# Editing a nanobody against inosine-5'-monophosphate dehydrogenase

Target, inosine-5'-monophosphate dehydrogenase from Planctomycetia: MTHARLEFSIMSVDPSNSIENAATEELTAADVMTPLSRTCSPFSTVTEAVMIFKEEDSDVVPVVDTGKPLGVVIDRDVALAVADNPDLAQQPVTAIMSKDVPSVAADASLDTVVHTMTTANSRIALVIDASSNLVGIVTWTELAKRLPIDAVTAILDAGETAEVHES

Starting nanobody, numbered sequentially rather than by an antibody scheme: QVQLQESGGGLVQAGGSLRLSCAASGSISPNNIRGWYRQAPGKQREFVAISDSDRVMLAGSVKGRFTISRDNAKNTVYLQMNSLEPEDTAVYYCNVFQDGEEYWGQGTQVTVSA

The predicted pose of the binder on its target:
Amino acid sequence: MTHARLEFSIMSVDPSNSIENAATEELTAADVMTPLSRTCSPFSTVTEAVMIFKEEDSDVVPVVDTGKPLGVVIDRDVALAVADNPDLAQQPVTAIMSKDVPSVAADASLDTVVHTMTTANSRIALVIDASSNLVGIVTWTELAKRLPIDAVTAILDAGETAEVHES
Amino acid sequence: QVQLQESGGGLVQAGGSLRLSCAASGSISPNNIRGWYRQAPGKQREFVAISDSDRVMLAGSVKGRFTISRDNAKNTVYLQMNSLEPEDTAVYYCNVFQDGEEYWGQGTQVTVSA
């Protein structure tokens, strides 16, 4: 699936405005991420992940080993897995986690974050520091608040052109 | 970089036993987490067991029949499978989680005949 390509236009090329705009226009993944909160370990049960969904009103929980992300547990994936896994609640999160979620560096530009997420067809990106330790999560919802409206529109239109009525 | 090699699979009659081995080589962290998964034809891969130095988890379907253990001197983890049933027929894969990375073996076939 091809995501929309976005090209940001710099609003001004006036050198006298560049210093102020550069400070505000050079937002990074760290500036837009949700900082790290509760995570699961590889030995966390699916029940523990569900409790985090409930207690933090979240739909995704990172799975982390020694500070480094292995994947994420997504609430919809848990719900769907119940059909095939009668012992799901007691299984480790590694049995159900998604590993396809991309990572970005904490100092990555918003353009890099958008490119990474669209290329991976993901509404989530994991934010890592220079040592590859997880420091936060970028969601599409929070990222879109910082993008120009035409960039957001292009991404939404690309999602609709898939013509898949996901059941 | 870690390399994993499973062995010990084969054909066994129902009620029998097998011991699978998973030898690890390469850059092995002392805090690695080892696991066993299996995949029967036409089914998704399913969890069997994971362990670290202190903890073990087993799937409910193998409780009381399978045991996971490790020999750190050989960098090898074992899956002892007792009271085997035809439903245990699958390709068994081991894996390792260490330092944020996951590594898989090539798999070993276990076939349990009635």

All structures and outcomes here come from computation, not from measurement.

## F97T

The binder's F97, in CDR3, rests against the target's L70, T94 and M97. Relative to the starting design, F97T makes the nanobody a better predicted binder, and this variant becomes the template.

T97 keeps L70, gives up T94 and M97, and reaches the target's D65. The binder's D99 and G100 also gain backbone hydrogen bonds to D65. Removing the bulky ring may let CDR3 settle against this target strand.

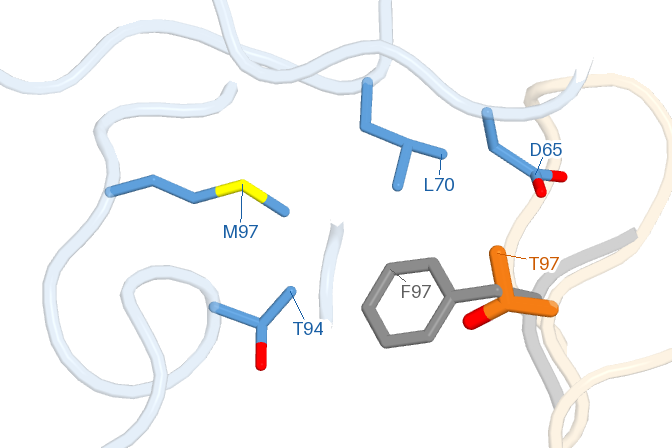
F97T near the target's D65, L70, T94 and M97, with the old side chain gray, the new one orange and target residues blue. Each close-up shows one of several predicted models, with close polar atoms joined by dashes; a bond that most other predictions lack is treated as absent in the text.

## I50K and D54R

In CDR2, I50 lies against the target's F43 and P92, while D54 has no lasting contact. In this binder, the pair does not alter predicted binding, and the template stays.

K50 retains both contacts and adds hydrogen bonds to the target's T94 and P42 backbone, while R54 stays uninvolved. The cost of taking lysine out of water may offset its new bonds, or R54 may mask a gain.

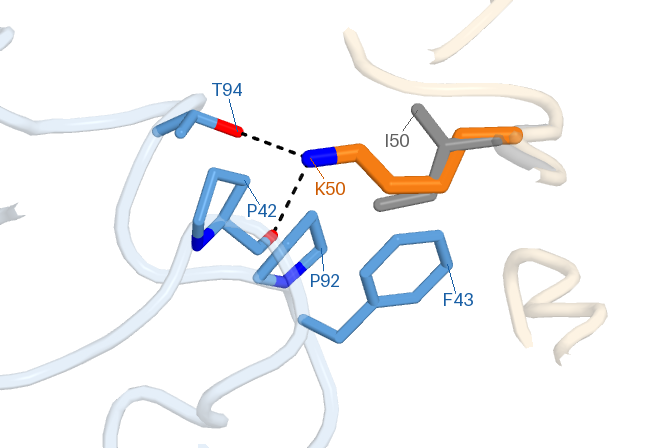
I50K with the target's P42, F43, P92 and T94.

## D99S

The binder's D99 makes a backbone hydrogen bond to the target's D65. The bottom line on D99S is that predicted binding is unaffected, so the template keeps D99.

S99 preserves the bond and also touches the target's K68. A bond made through the backbone probably has little need of the aspartate side chain.

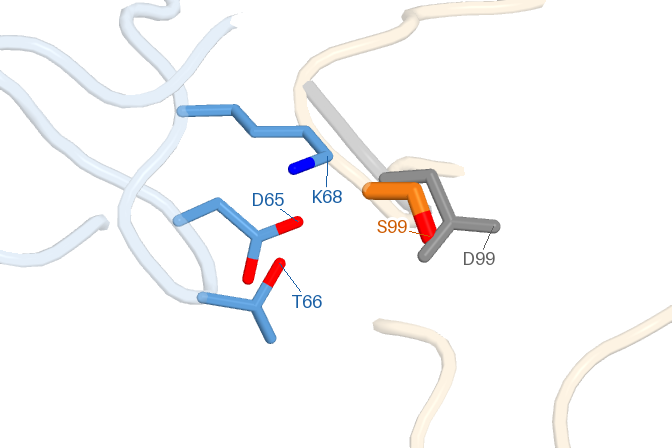
D99S with the target's D65, T66 and K68.

## I50P, D99E and G100P

I50 contacts the target's F43 and P92, and D99 and G100 form backbone hydrogen bonds to its D65. Relative to the template, this variant is predicted to bind far worse and is dropped.

No reliable binding arrangement emerges. Proline lacks an amide hydrogen and restricts the backbone, so it could disrupt either the CDR2 strand or the CDR3 turn, but no single edit can be blamed.

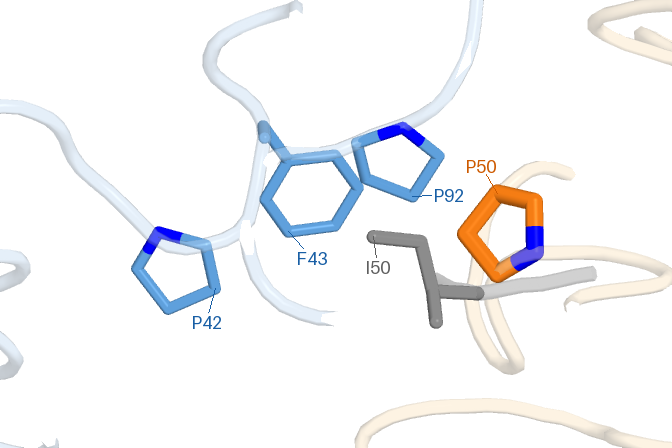
I50P laid onto the template's pose, with the target's P42, F43 and P92.

## M57T

M57, in CDR2, leans on the target's F43 and P92. Carrying M57T, the nanobody is probably a weaker binder than the template, which keeps M57.

T57 only grazes the target's F43 and Q90, and loses P92. Threonine seems too short to cover the nonpolar surface that methionine reaches.

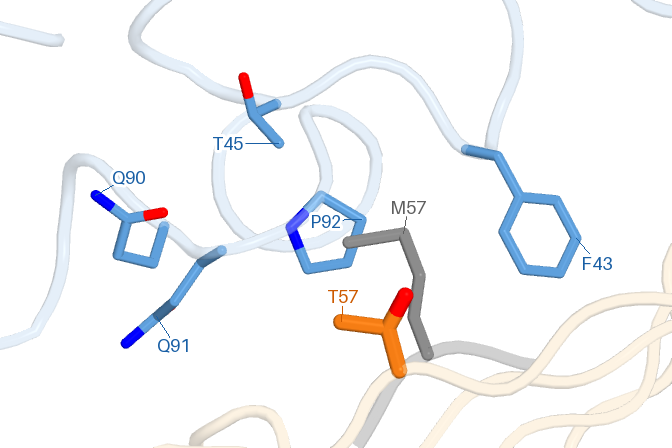
M57T with the target's F43, T45, Q90, Q91 and P92.

## D52Y

D52, also in CDR2, sits against the target's F43. Relative to the template, D52Y makes the nanobody a far poorer predicted binder, and it is discarded.

The variant cannot be placed on the target with confidence. Although aromatic rings often pair well, there may be no room for tyrosine here, or the loop may need a small polar residue to hold its shape.

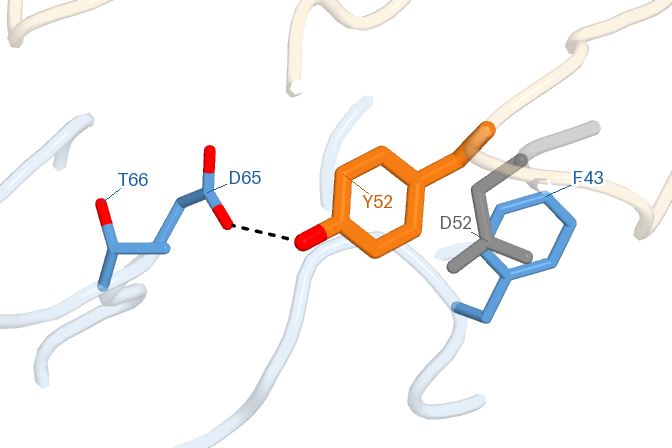
D52Y with the target's F43, D65 and T66.

## S51V, R55E and E102S

In CDR2, S51 brushes the target's F43 and R55 lies against it. In CDR3, E102 forms a salt bridge with the target's K99. In this binder, the three edits sharply reduce predicted binding, and none is kept.

The modelled complex is too uncertain to show new contacts. Serine cannot form the salt bridge, and E55 brings negative charge toward an acidic target, but the effects cannot be separated.

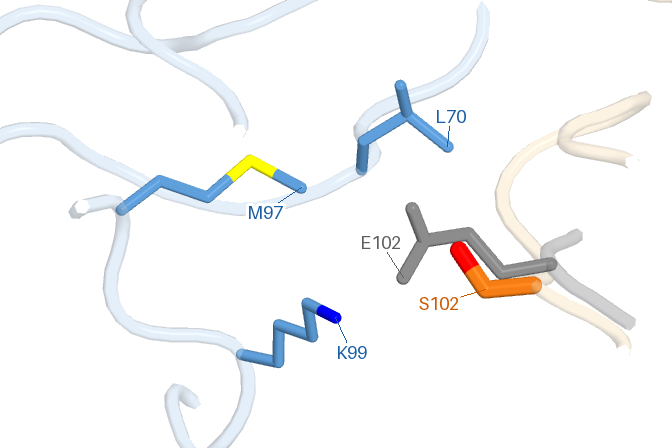
E102S laid onto the template's pose, with the target's L70, M97 and K99.

## T97L

The template's T97 touches the target's D65 and L70. The bottom line on T97L is essentially unchanged predicted binding, so T97 stays.

L97 contacts the target's T94 instead. The binder's E102 gains side-chain packing with the target's K99, while G100 loses its bond to D65. These gains and losses appear to cancel.

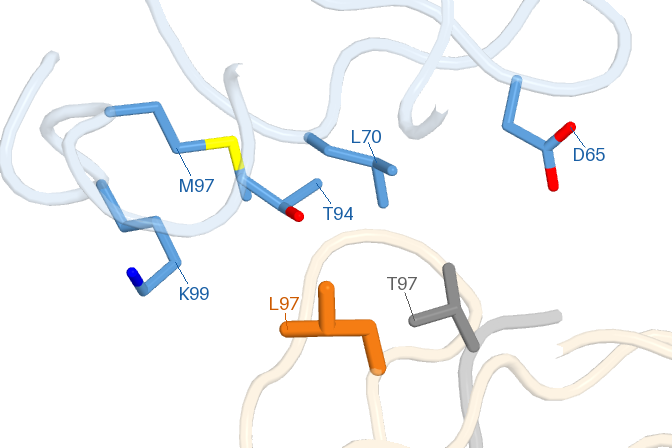
T97L with the target's D65, L70, T94, M97 and K99.

## G100D

The binder's G100 makes a backbone hydrogen bond to the target's D65. Relative to the template, G100D probably binds about the same, and it is not adopted.

D100 loses that bond and only skims the target's P69 and L70. The binder's R55 gains a salt bridge with D65, and its framework residues Y37 and Q44 meet the target's A95 and D84, respectively. Meanwhile, the binder's I33 leaves F43, its T97 leaves D65, and Y37 loses a hydrogen bond to T94. The nanobody seems to shift into a different but comparable fit.

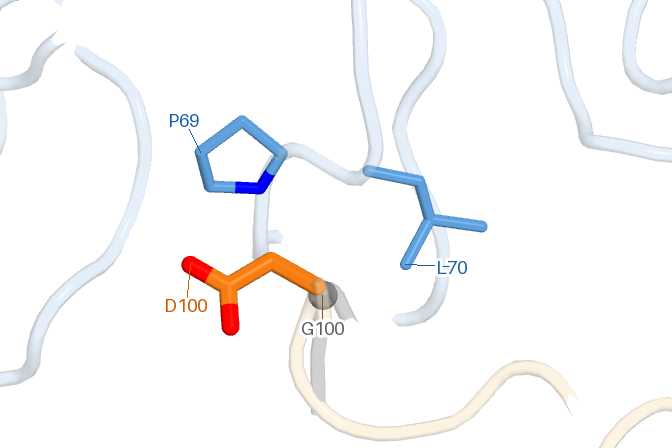
G100D, with the template laid onto the new pose, beside the target's P69 and L70.

## D52P and D99P

D52 contacts the target's F43, and D99 makes its backbone hydrogen bond to the target's D65. Carrying both prolines, the nanobody is predicted to be a much weaker binder than the template, which stands.

No dependable pose is found. P99 cannot donate a backbone hydrogen bond and P52 may distort CDR2, so either could be responsible.

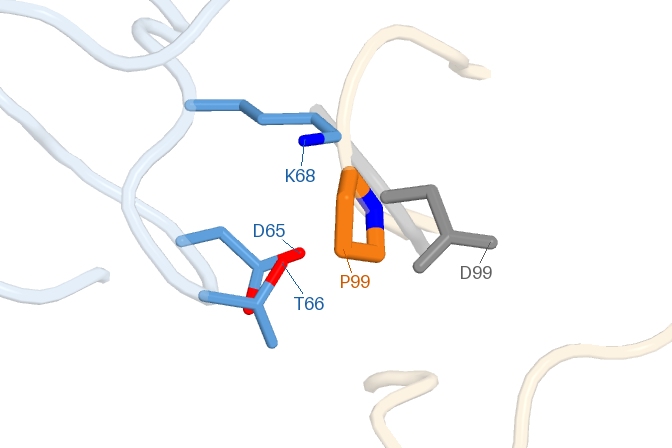
D99P laid onto the template's pose, with the target's D65, T66 and K68.

## R34M, I50K and D52N

R34, in CDR1, has no persistent target contact. I50 touches the target's F43 and P92, and D52 touches F43. Relative to the template, these edits make the nanobody a better predicted binder, and all three enter the new template.

K50 again adds hydrogen bonds to the target's T94 and P42 backbone, N52 keeps F43, and M34 makes no steady contact. The binder's N31 gains the target's T66, while its T97 loses D65.

Since I50K brought no net gain alongside D54R, its companions probably matter. Asparagine keeps aspartate's shape without the charge, which may suit the nonpolar F43, and M34 could act indirectly. The credit belongs to the set.

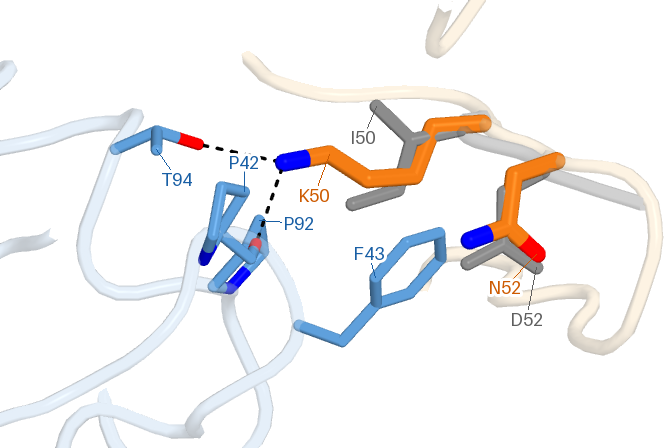
I50K and D52N with the target's P42, F43, P92 and T94.

## N52I and Q98V

N52 rests on the target's F43, and Q98, in CDR3, lightly touches its D65. In this binder, the pair greatly reduces predicted binding, so the template is retained.

The variant has no trustworthy pose. Both edits replace a polar amide with a branched nonpolar side chain. As with tyrosine and proline, position 52 may need something small and polar, though V98 could also contribute.

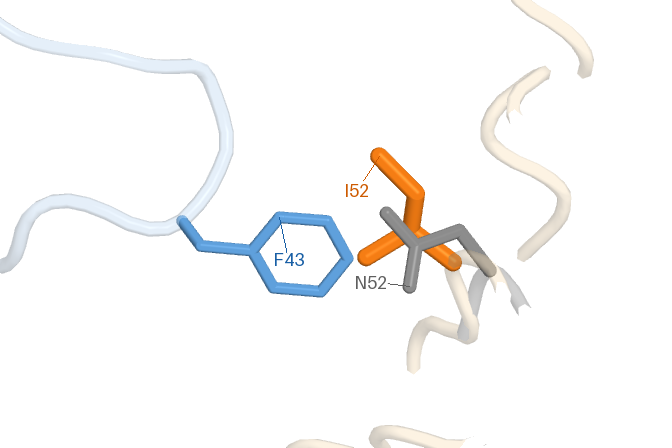
N52I laid onto the template's pose, with the target's F43.

## T97I and Q98S

The binder's T97 now contacts only the target's L70, and Q98 grazes its D65. The bottom line on this pair is improved predicted binding, and the variant becomes the template.

I97 spans the target's P42, D65 and L70. S98 still only brushes D65, and the binder's N31 loses T66. Isoleucine branches close to the backbone like threonine but offers more nonpolar surface, so it may fill this space better than leucine or phenylalanine. A contribution from S98 cannot be excluded.

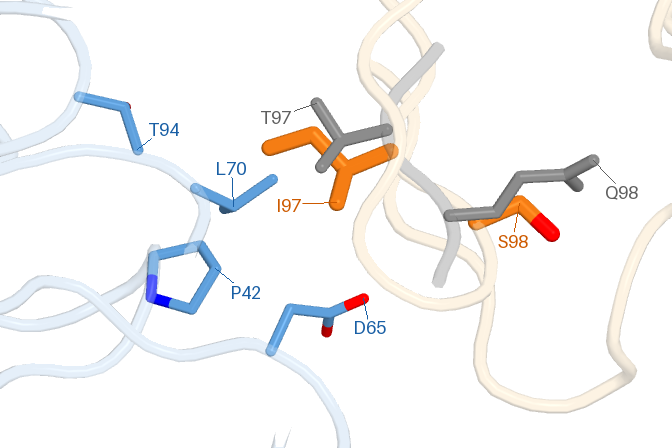
T97I and Q98S with the target's P42, D65, L70 and T94.

## I33V and N52W

I33, in CDR1, lies against the target's P42 and F43, and N52 also touches F43. Relative to the template, this variant probably binds far worse, and it is set aside.

Its position on the target is unresolved. Tryptophan may crowd position 52, as suspected for tyrosine, while the shorter valine may cover less of P42 and F43.

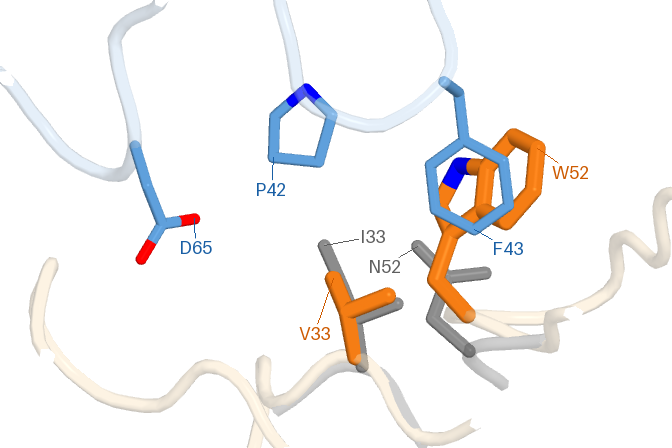
N52W and I33V laid onto the template's pose, with the target's P42, F43 and D65.

## R55L, G100Y and E102W

R55 contacts the target's F43, G100 makes a backbone hydrogen bond to its D65, and E102 pairs with its K99. Carrying these edits, the nanobody is predicted to be far weaker than the template, and they are rejected.

No convincing complex forms in the prediction. Tryptophan removes the salt bridge, and two large rings may crowd CDR3, with the role of L55 unknown.

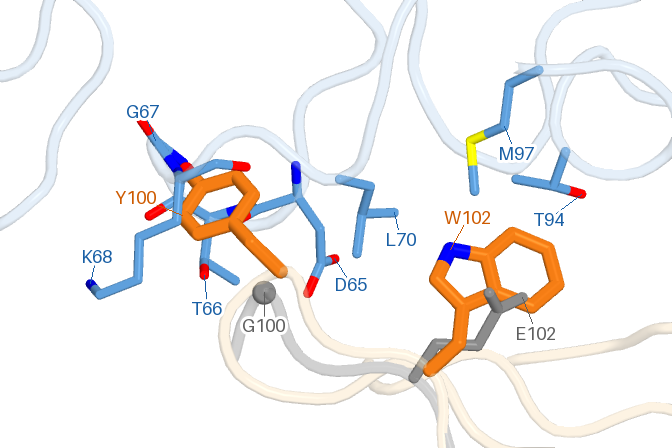
E102W and G100Y laid onto the template's pose, with the target's D65, T66, G67, K68, L70, T94 and M97.

## K50E, S51W and E102Y

K50 touches the target's F43 and P92 and hydrogen-bonds to its T94 and P42 backbone. S51 skims F43, and E102 forms the salt bridge with the target's K99. Relative to the template, these edits make the nanobody a much poorer predicted binder, and the template stays.

Again no pose is reliable. Glutamate cannot donate lysine's hydrogen bonds, tryptophan adds bulk within CDR2, and tyrosine lacks the charge to pair with K99. Any of these could explain the loss.

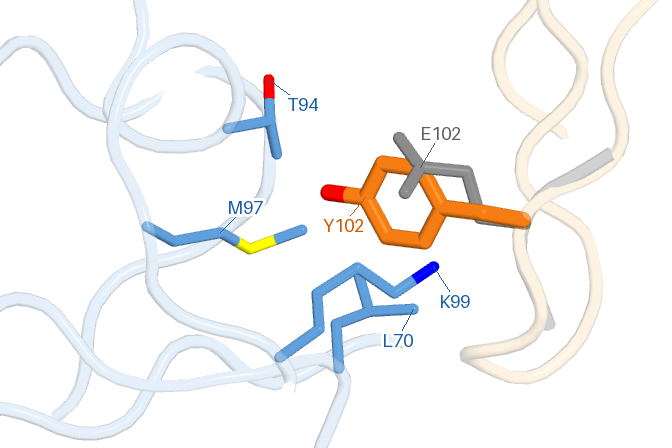
E102Y laid onto the template's pose, with the target's L70, T94, M97 and K99.

## The final design

The best design is the variant that introduces T97I and Q98S. Relative to the start it carries R34M, I50K, D52N, F97I and Q98S, and it is predicted to bind far better, with a confidently modelled interface.

Final sequence: QVQLQESGGGLVQAGGSLRLSCAASGSISPNNIMGWYRQAPGKQREFVAKSNSDRVMLAGSVKGRFTISRDNAKNTVYLQMNSLEPEDTAVYYCNVISDGEEYWGQGTQVTVSA

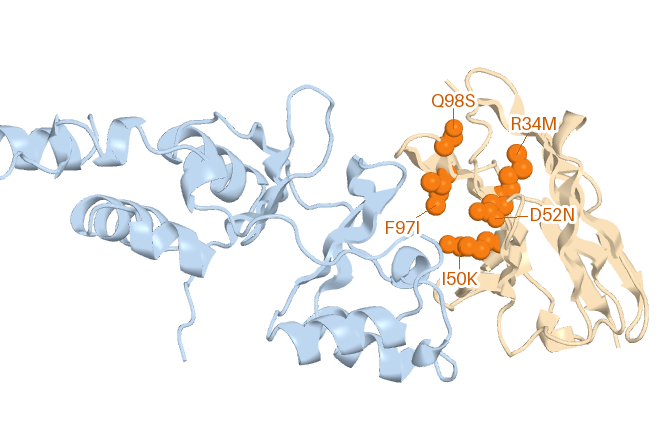
The final complex, with the target pale blue, the binder pale orange and the side chains that differ from the start as orange spheres.

## What this target wants from a binder

The predictions favor covering the target's P42, F43 and P92. The binder's I33, F47, K50, N52, R55 and M57 share this job. Position 57 prefers long, nonpolar methionine to threonine, and position 52 a small polar residue. Lysine at 50, favored together with M34 and N52, adds hydrogen bonds to the target's P42 backbone and T94, the latter also held by the binder's Y37.

In CDR3, the predictions favor a compact, branched side chain at 97 against the target's D65 and L70, with isoleucine alongside S98 faring best. Positions 99 and 100 make backbone hydrogen bonds to D65, though serine at 99 and aspartate at 100 are each tolerated. E102 supplies the negative charge for the target's K99.

The predictions argue against bulky residues at 52. They also disfavor prolines in the contacting parts of CDR2 and CDR3, and replacing R55 or E102, although those edits appear only in combinations, so their individual costs remain unknown.